# Reshaping a nanobody against a glutamine amidohydrolase

The starting design was a 124-residue nanobody modelled against protein N-terminal glutamine amidohydrolase from Myxococcales. Binding was never measured, so every structure and outcome here is a computed prediction.

Target sequence: MTYAYTPYYCEENVFHLCSDPTLPASTRAAIVVSNALRRVAVAHQRAAPNADAPIIWDYHVLLAAWSVEGWAIWDLDTTLGLPVPLDLYLRASFAYPEGFAPPFDARFRVIPAAQYRSTLCSDRSHMREASGRYRAPPPHWPPIGTGTNLDRFIDMDDDFVGEVVGLAELPAALARLEPSEPTPQ

Starting nanobody: QVQLVESGGGLVQTGDSLRLSCAASGRTSSIAIMGWFRQAPGKERELVAAIRVSSGGTYYADFAKGRFTISRDNAKNMLYLRMSSLKPEDTAVYYCAADGPLFGRTSLDIFDYWGQGTQVTVSS

Predicted complex (target, then binder):
Amino acid sequence: MTYAYTPYYCEENVFHLCSDPTLPASTRAAIVVSNALRRVAVAHQRAAPNADAPIIWDYHVLLAAWSVEGWAIWDLDTTLGLPVPLDLYLRASFAYPEGFAPPFDARFRVIPAAQYRSTLCSDRSHMREASGRYRAPPPHWPPIGTGTNLDRFIDMDDDFVGEVVGLAELPAALARLEPSEPTPQ
Amino acid sequence: QVQLVESGGGLVQTGDSLRLSCAASGRTSSIAIMGWFRQAPGKERELVAAIRVSSGGTYYADFAKGRFTISRDNAKNMLYLRMSSLKPEDTAVYYCAADGPLFGRTSLDIFDYWGQGTQVTVSS
């Protein structure tokens, strides 16, 4: 395994992906996926008990990166592959079988990778129970920054960093981050 | 270990308004989401609206948008559904529901606790 990874700490996993030198160097974005109820259904996830069923996350975090081949997604919890072309990832992860009607549409906060790294703080308090125990073992690396602002990334109605869009608008939101042609001078 | 008790149902006429209430008791500190469902005769139970306790974020089914309002009084552990512009097709038993543990869930079974329901009948 070449990627920093701790199960259930997707925001920290993506924090490290944003600076990972093995990914395309051009343009990268973190994508926080959630909704008003913090219940988003995502298909093709390793954590799902059944390969044919989506899992319900309170939020999920992805990395998108641009190359000459287009946008690709690093979702460290997907069974679709690593990376996955943007269009395939979206169609497979958020399009559900006939008769399955998830009640809660996904929203996406799209954040340039440098801004995500400079803004994110997490003291992992969201993973602590009243007893002081963690809901899942924390990462071996140190907490990111001081305190926590994770709830602001997850709240899709908060006027915070990045651009919040729905599924249909996500490709256009990423396209706005693509590199400009160098200006001749 | 969460008990939910609905009230406020009844017989009303088309165009009327009605407010349903749900009192939550027991071990309520673990509840993240509460919601209202309804079940009309011969139909499957369907989600009407839901609210996240901590943030107040809401969801409404398409048939409820613009006519129904979900709200919560956190201090009293009360959930409300204000229904306006009622139609005969809103006739159903309305259920209050609260979520259970999130870990490992699919979208179809996030609600573990249910009230007994309250009948709403809208006459033409």

Numbering runs sequentially along each chain, without an antibody scheme. The nanobody's I33, A50, R52 and Y59 gathered around target L37, while its L47 and Y59 rested on target P103 and F104. In CDR3, D99 formed a salt bridge with target R39, L102 and I110 lay against target I56, and F103 reached target Y8. Each variant was made from the best design so far, called the baseline.

## P101E

With P101E, binding was predicted to be better. The CDR3 proline had made no steady contact, and the glutamate landed near target D58, a like charge that hardly explains a gain. Elsewhere, the backbone of binder G100 gained a hydrogen bond to target R39, while binder R52 lost its bond to the backbone of target L37. Removing the rigid proline may have let the loop settle differently. The substitution was kept.

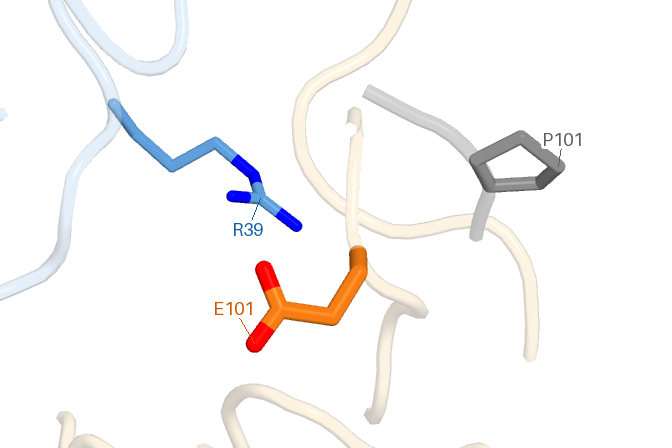
P101E near target R39, with the old binder laid onto the new pose, the old side chain gray, the new one orange and the target blue. The close-ups each come from a single predicted structure, whose polar contacts are dashed; a bond that most other predictions lack is treated as absent in the text.

## I33A and G100R

Where I33A and G100R were made, predicted affinity fell sharply. In CDR1, I33 had touched target L37 and R39, and the G100 backbone had bonded to that same arginine. The variant could not be placed reliably, leaving its contacts unknown. Lost hydrophobic surface and added positive charge near target R39 are both plausible causes.

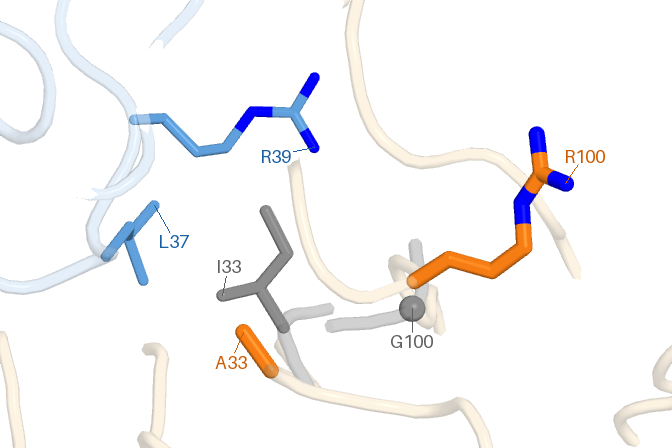
I33A and G100R with target L37 and R39.

## D99E and G104V

Pairing D99E with G104V gave a tighter predicted binder than the baseline. The longer acid at 99 kept the salt bridge to target R39. Position 104 traded glycine's backbone hydrogen bond to target D58 for valine's nonpolar contact with target Y8 and I55.

The pose shifted, giving binder E101 a salt bridge to target R135 and restoring binder R52's bond to target L37, while binder L47 and Y59 left target F104. Either substitution could have driven the gain, and both were carried forward.

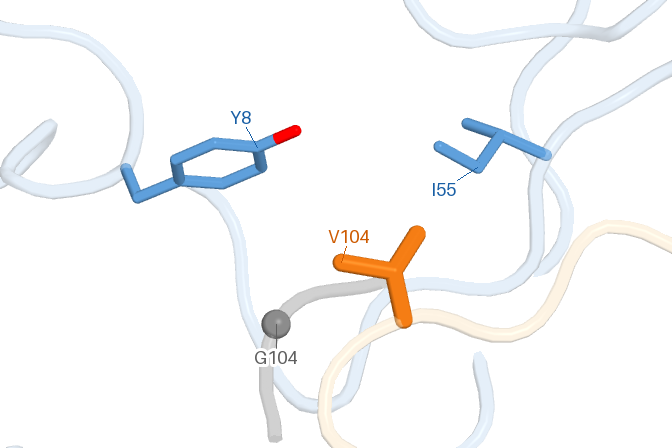
G104V with target Y8 and I55, the old binder laid onto the new pose.

## E99D and F103M

Applied together, E99D and F103M were predicted to be detrimental to binding. Aspartate still paired with target R39. Binder F103 had been nestled among target Y8, M127, R135 and A136; methionine lost A136 but added a backbone hydrogen bond with target D58. The salt bridge from binder E101 to target R135 also disappeared, as did binder V104's contact with target Y8. These losses may have outweighed the new contacts.

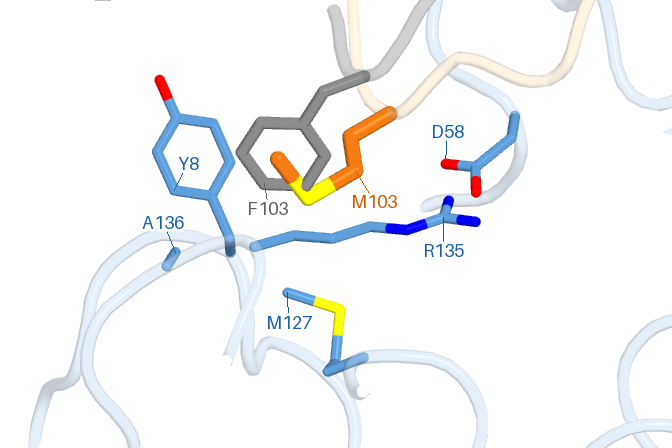
F103M with target Y8, D58, M127, R135 and A136.

## F103L and L108V

With F103L and L108V, the nanobody was expected to bind worse. Leucine at 103 retained target Y8, M127 and R135 but missed A136. Farther along CDR3, the shorter valine at 108 left target P54 and I56, kept target F104 and picked up target F100. Both side chains stayed hydrophobic, which suggests a problem of shape or reach.

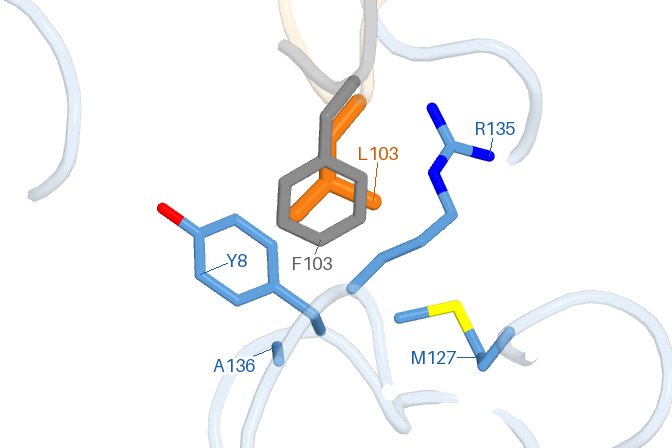
F103L, from the paired variant, with target Y8, M127, R135 and A136.

## F103L

Set against the baseline, the predicted affinity of F103L alone came out far behind. Leucine held target Y8 and M127 but lost R135 and A136, and binder L108 slipped off target I56. A flat ring probably spans this patch better than a branched chain. The penalty was larger than in the paired variant, so L108V may have cushioned it there.

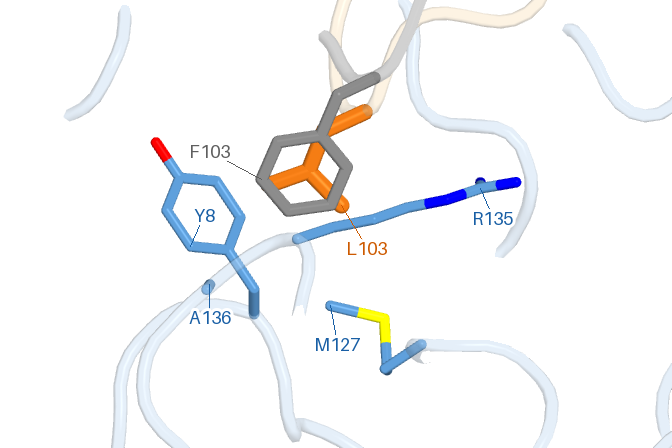
F103L alone with target Y8, M127, R135 and A136.

## R52H and S107N

With R52H and S107N, binding was predicted to improve. In CDR2, R52 had held a positive charge close to target R38 and R39. Histidine gave up the hydrogen bond to target L37's backbone but still lay against L37 and R38, and, being mostly neutral, it plausibly eased the repulsion. Position 107 only grazed target I56 before and after. That points toward R52H, although neither substitution was tried alone. Both joined the baseline.

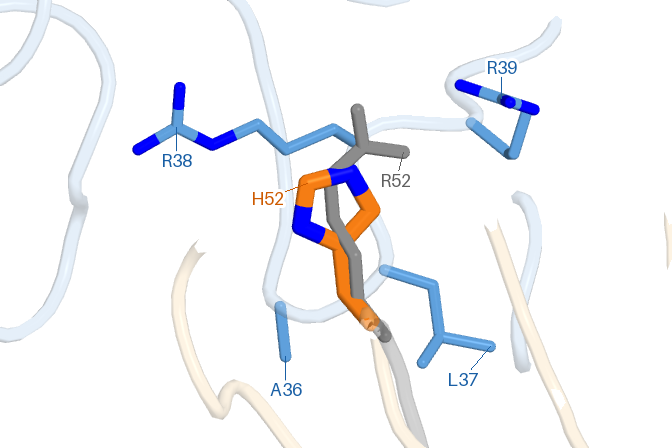
R52H with target A36, L37, R38 and R39.

## F103P and V104A

Where F103P and V104A were made, modelled affinity slipped. Proline made no lasting contact with the patch that phenylalanine had covered. Alanine at 104 kept target I55 and touched W57 but no longer reached Y8. Both CDR3 positions thus let go of the same target tyrosine, a likely part of the cost.

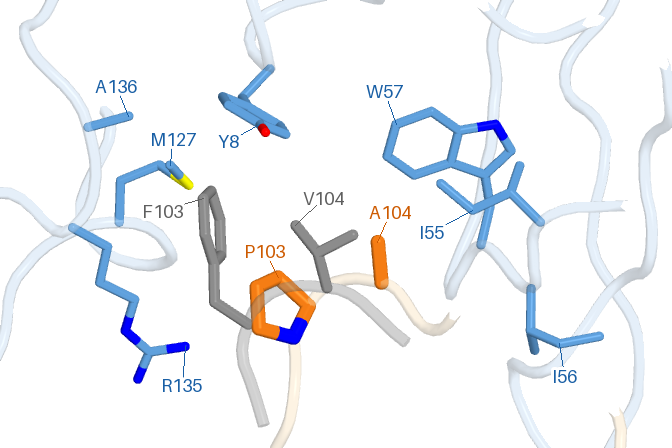
F103P and V104A with target Y8, I55, I56, W57, M127, R135 and A136.

## S55P and R105S

Combining S55P with R105S produced a far looser predicted binder. In CDR2, serine had only brushed target A36 and R38, whereas proline leaned on R38. Serine at 105 preserved the backbone hydrogen bond with target I56 but lost arginine's packing against it. Binder F103 and L108 also lost target A136 and F104, respectively. Other contacts formed, however, so the size of the drop is not well explained.

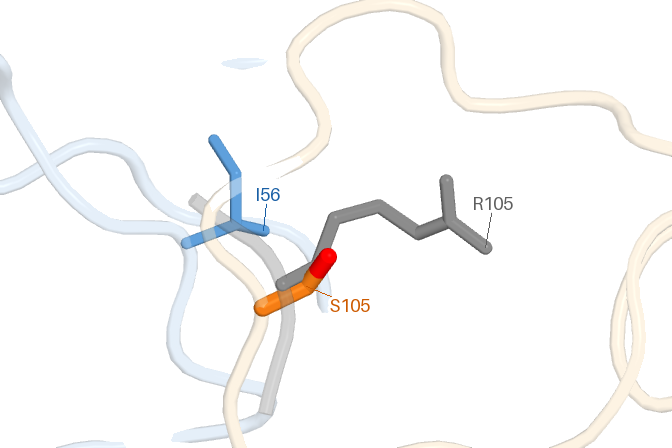
R105S with target I56.

## E99D and V104P

Applied to the baseline, E99D and V104P were predicted to harm binding. Locally, little looked amiss: aspartate kept the bridge to target R39, and proline kept target Y8 and I55 while adding W57. Next door, though, binder F103 lost target M127, R135 and A136. Proline's constrained backbone or the shorter acid may have pulled the ring out of position.

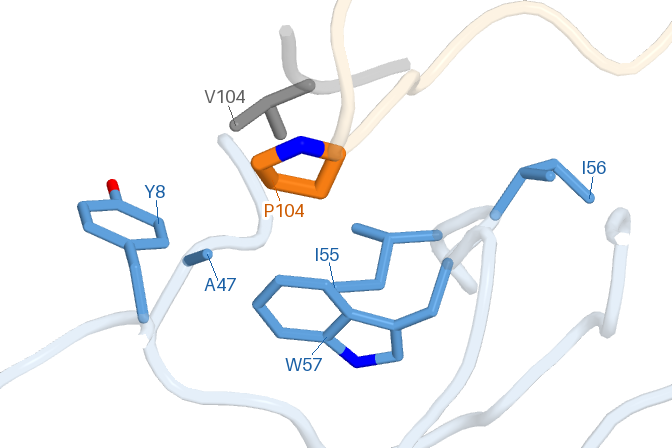
V104P with target Y8, A47, I55, I56 and W57.

## F103A and N107I

With F103A and N107I, the nanobody was expected to bind much worse. Alanine held none of the ring's contacts, while position 107 went from skimming target I56 to resting on target P103. The pose shifted, separating binder E101 from target R135 and binder V104 from target Y8. This fits a role for the phenylalanine in anchoring CDR3, though N107I may have contributed.

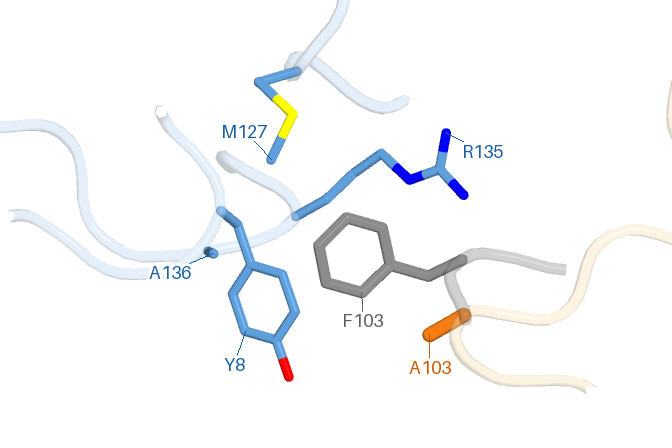
F103A with target Y8, M127, R135 and A136.

## F103Y

The computed affinity of the F103Y variant came out behind the baseline. Tyrosine kept target Y8 and R135 but lost M127 and A136. It differs from phenylalanine by just a hydroxyl, so this spot may lack either the room or a hydrogen-bonding partner for a polar tip.

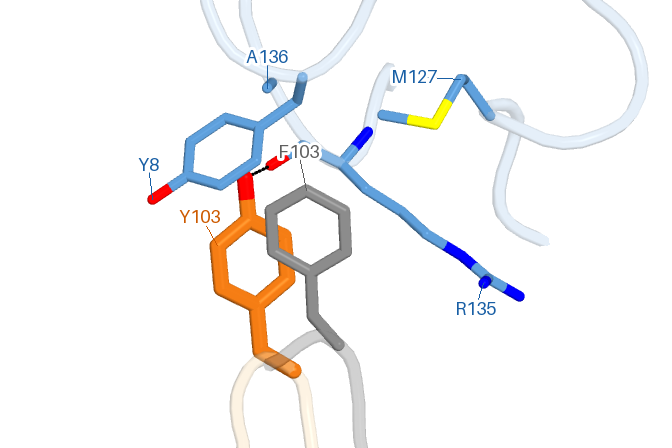
F103Y with target Y8, M127, R135 and A136.

## S55L and L108S

With S55L and L108S, binding was predicted to be far poorer. Leucine at 55 turned a glancing contact with target R38 into a fuller one. Serine at 108 gave up target I56 and F104, touching target F100 instead. A small polar residue is probably ill suited to those hydrophobic partners. Still, both variants that replaced binder S55 fared badly, so that position may share the blame.

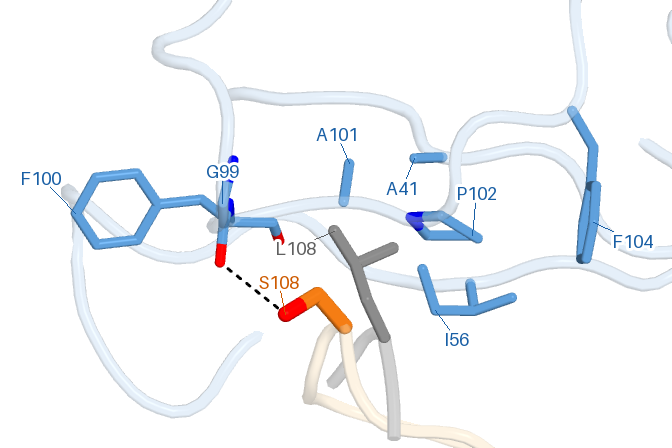
L108S with target A41, I56, F100, P102 and F104.

## Y59F

Where Y59F was made, predicted affinity was roughly preserved. With or without its hydroxyl, this CDR2 ring sat against target L37, P102 and P103. All are nonpolar, which suggests that the ring did the work. The baseline kept its tyrosine.

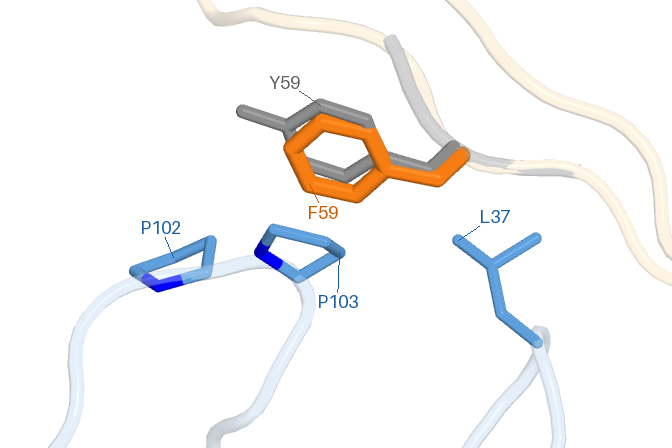
Y59F with target L37, P102 and P103.

## E101P

The substitution E101P, which restored the starting residue, gave a looser predicted binder than the baseline. Glutamate had lain against target R135 and formed a salt bridge with it, while proline scarcely reached it. Glutamate had also been favored before that bridge appeared, so both charge and backbone freedom may matter here.

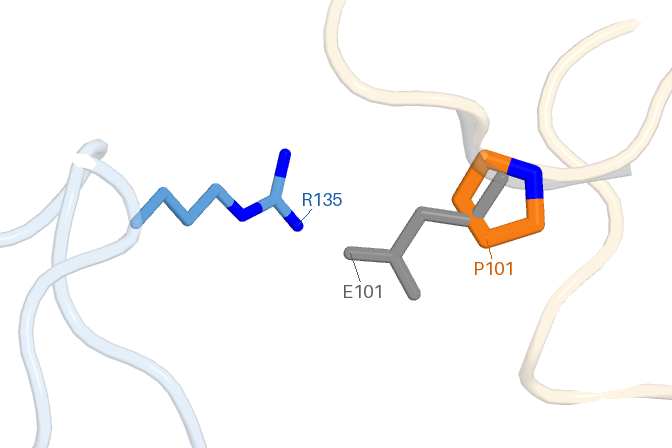
E101P with target R135.

## What this target wants from a binder

The best design carried R52H, D99E, P101E, G104V and S107N. It was predicted to bind far better than the start, with a confidently modelled interface.

Final nanobody: QVQLVESGGGLVQTGDSLRLSCAASGRTSSIAIMGWFRQAPGKERELVAAIHVSSGGTYYADFAKGRFTISRDNAKNMLYLRMSSLKPEDTAVYYCAAEGELFVRTNLDIFDYWGQGTQVTVSS

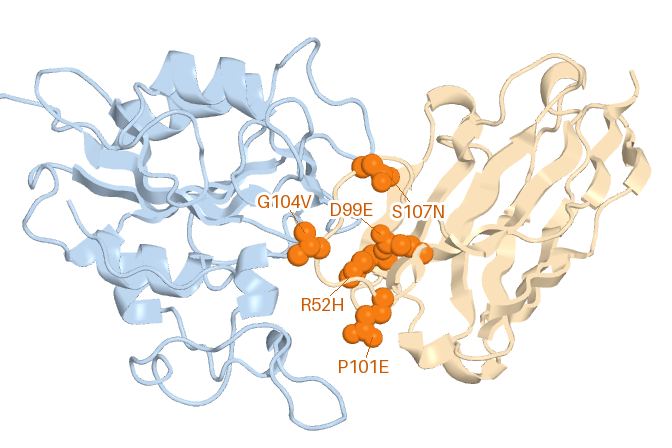
The whole final complex, with the target pale blue, the binder pale orange and the side chains that differ from the start as orange spheres.

Most clearly, the predictions favor phenylalanine at binder position 103, against target Y8, M127, R135 and A136. Around it, they favor glutamates at 99 and 101 facing target R39 and R135, and valine at 104 against target Y8 and I55. They also support keeping binder R105 along target I56 and a hydrophobic residue at 108 near target F104. In CDR2, they favor a largely uncharged histidine at 52 beside the target's arginines and an aromatic ring at 59, with the hydroxyl optional.

The predictions argue against replacing binder F103, even with tyrosine, and against proline at 101. Shrinking binder I33, putting arginine at 100 and replacing S55 also look risky. Only positions 59, 101 and 103 were changed on their own, so the preferences elsewhere are more tentative.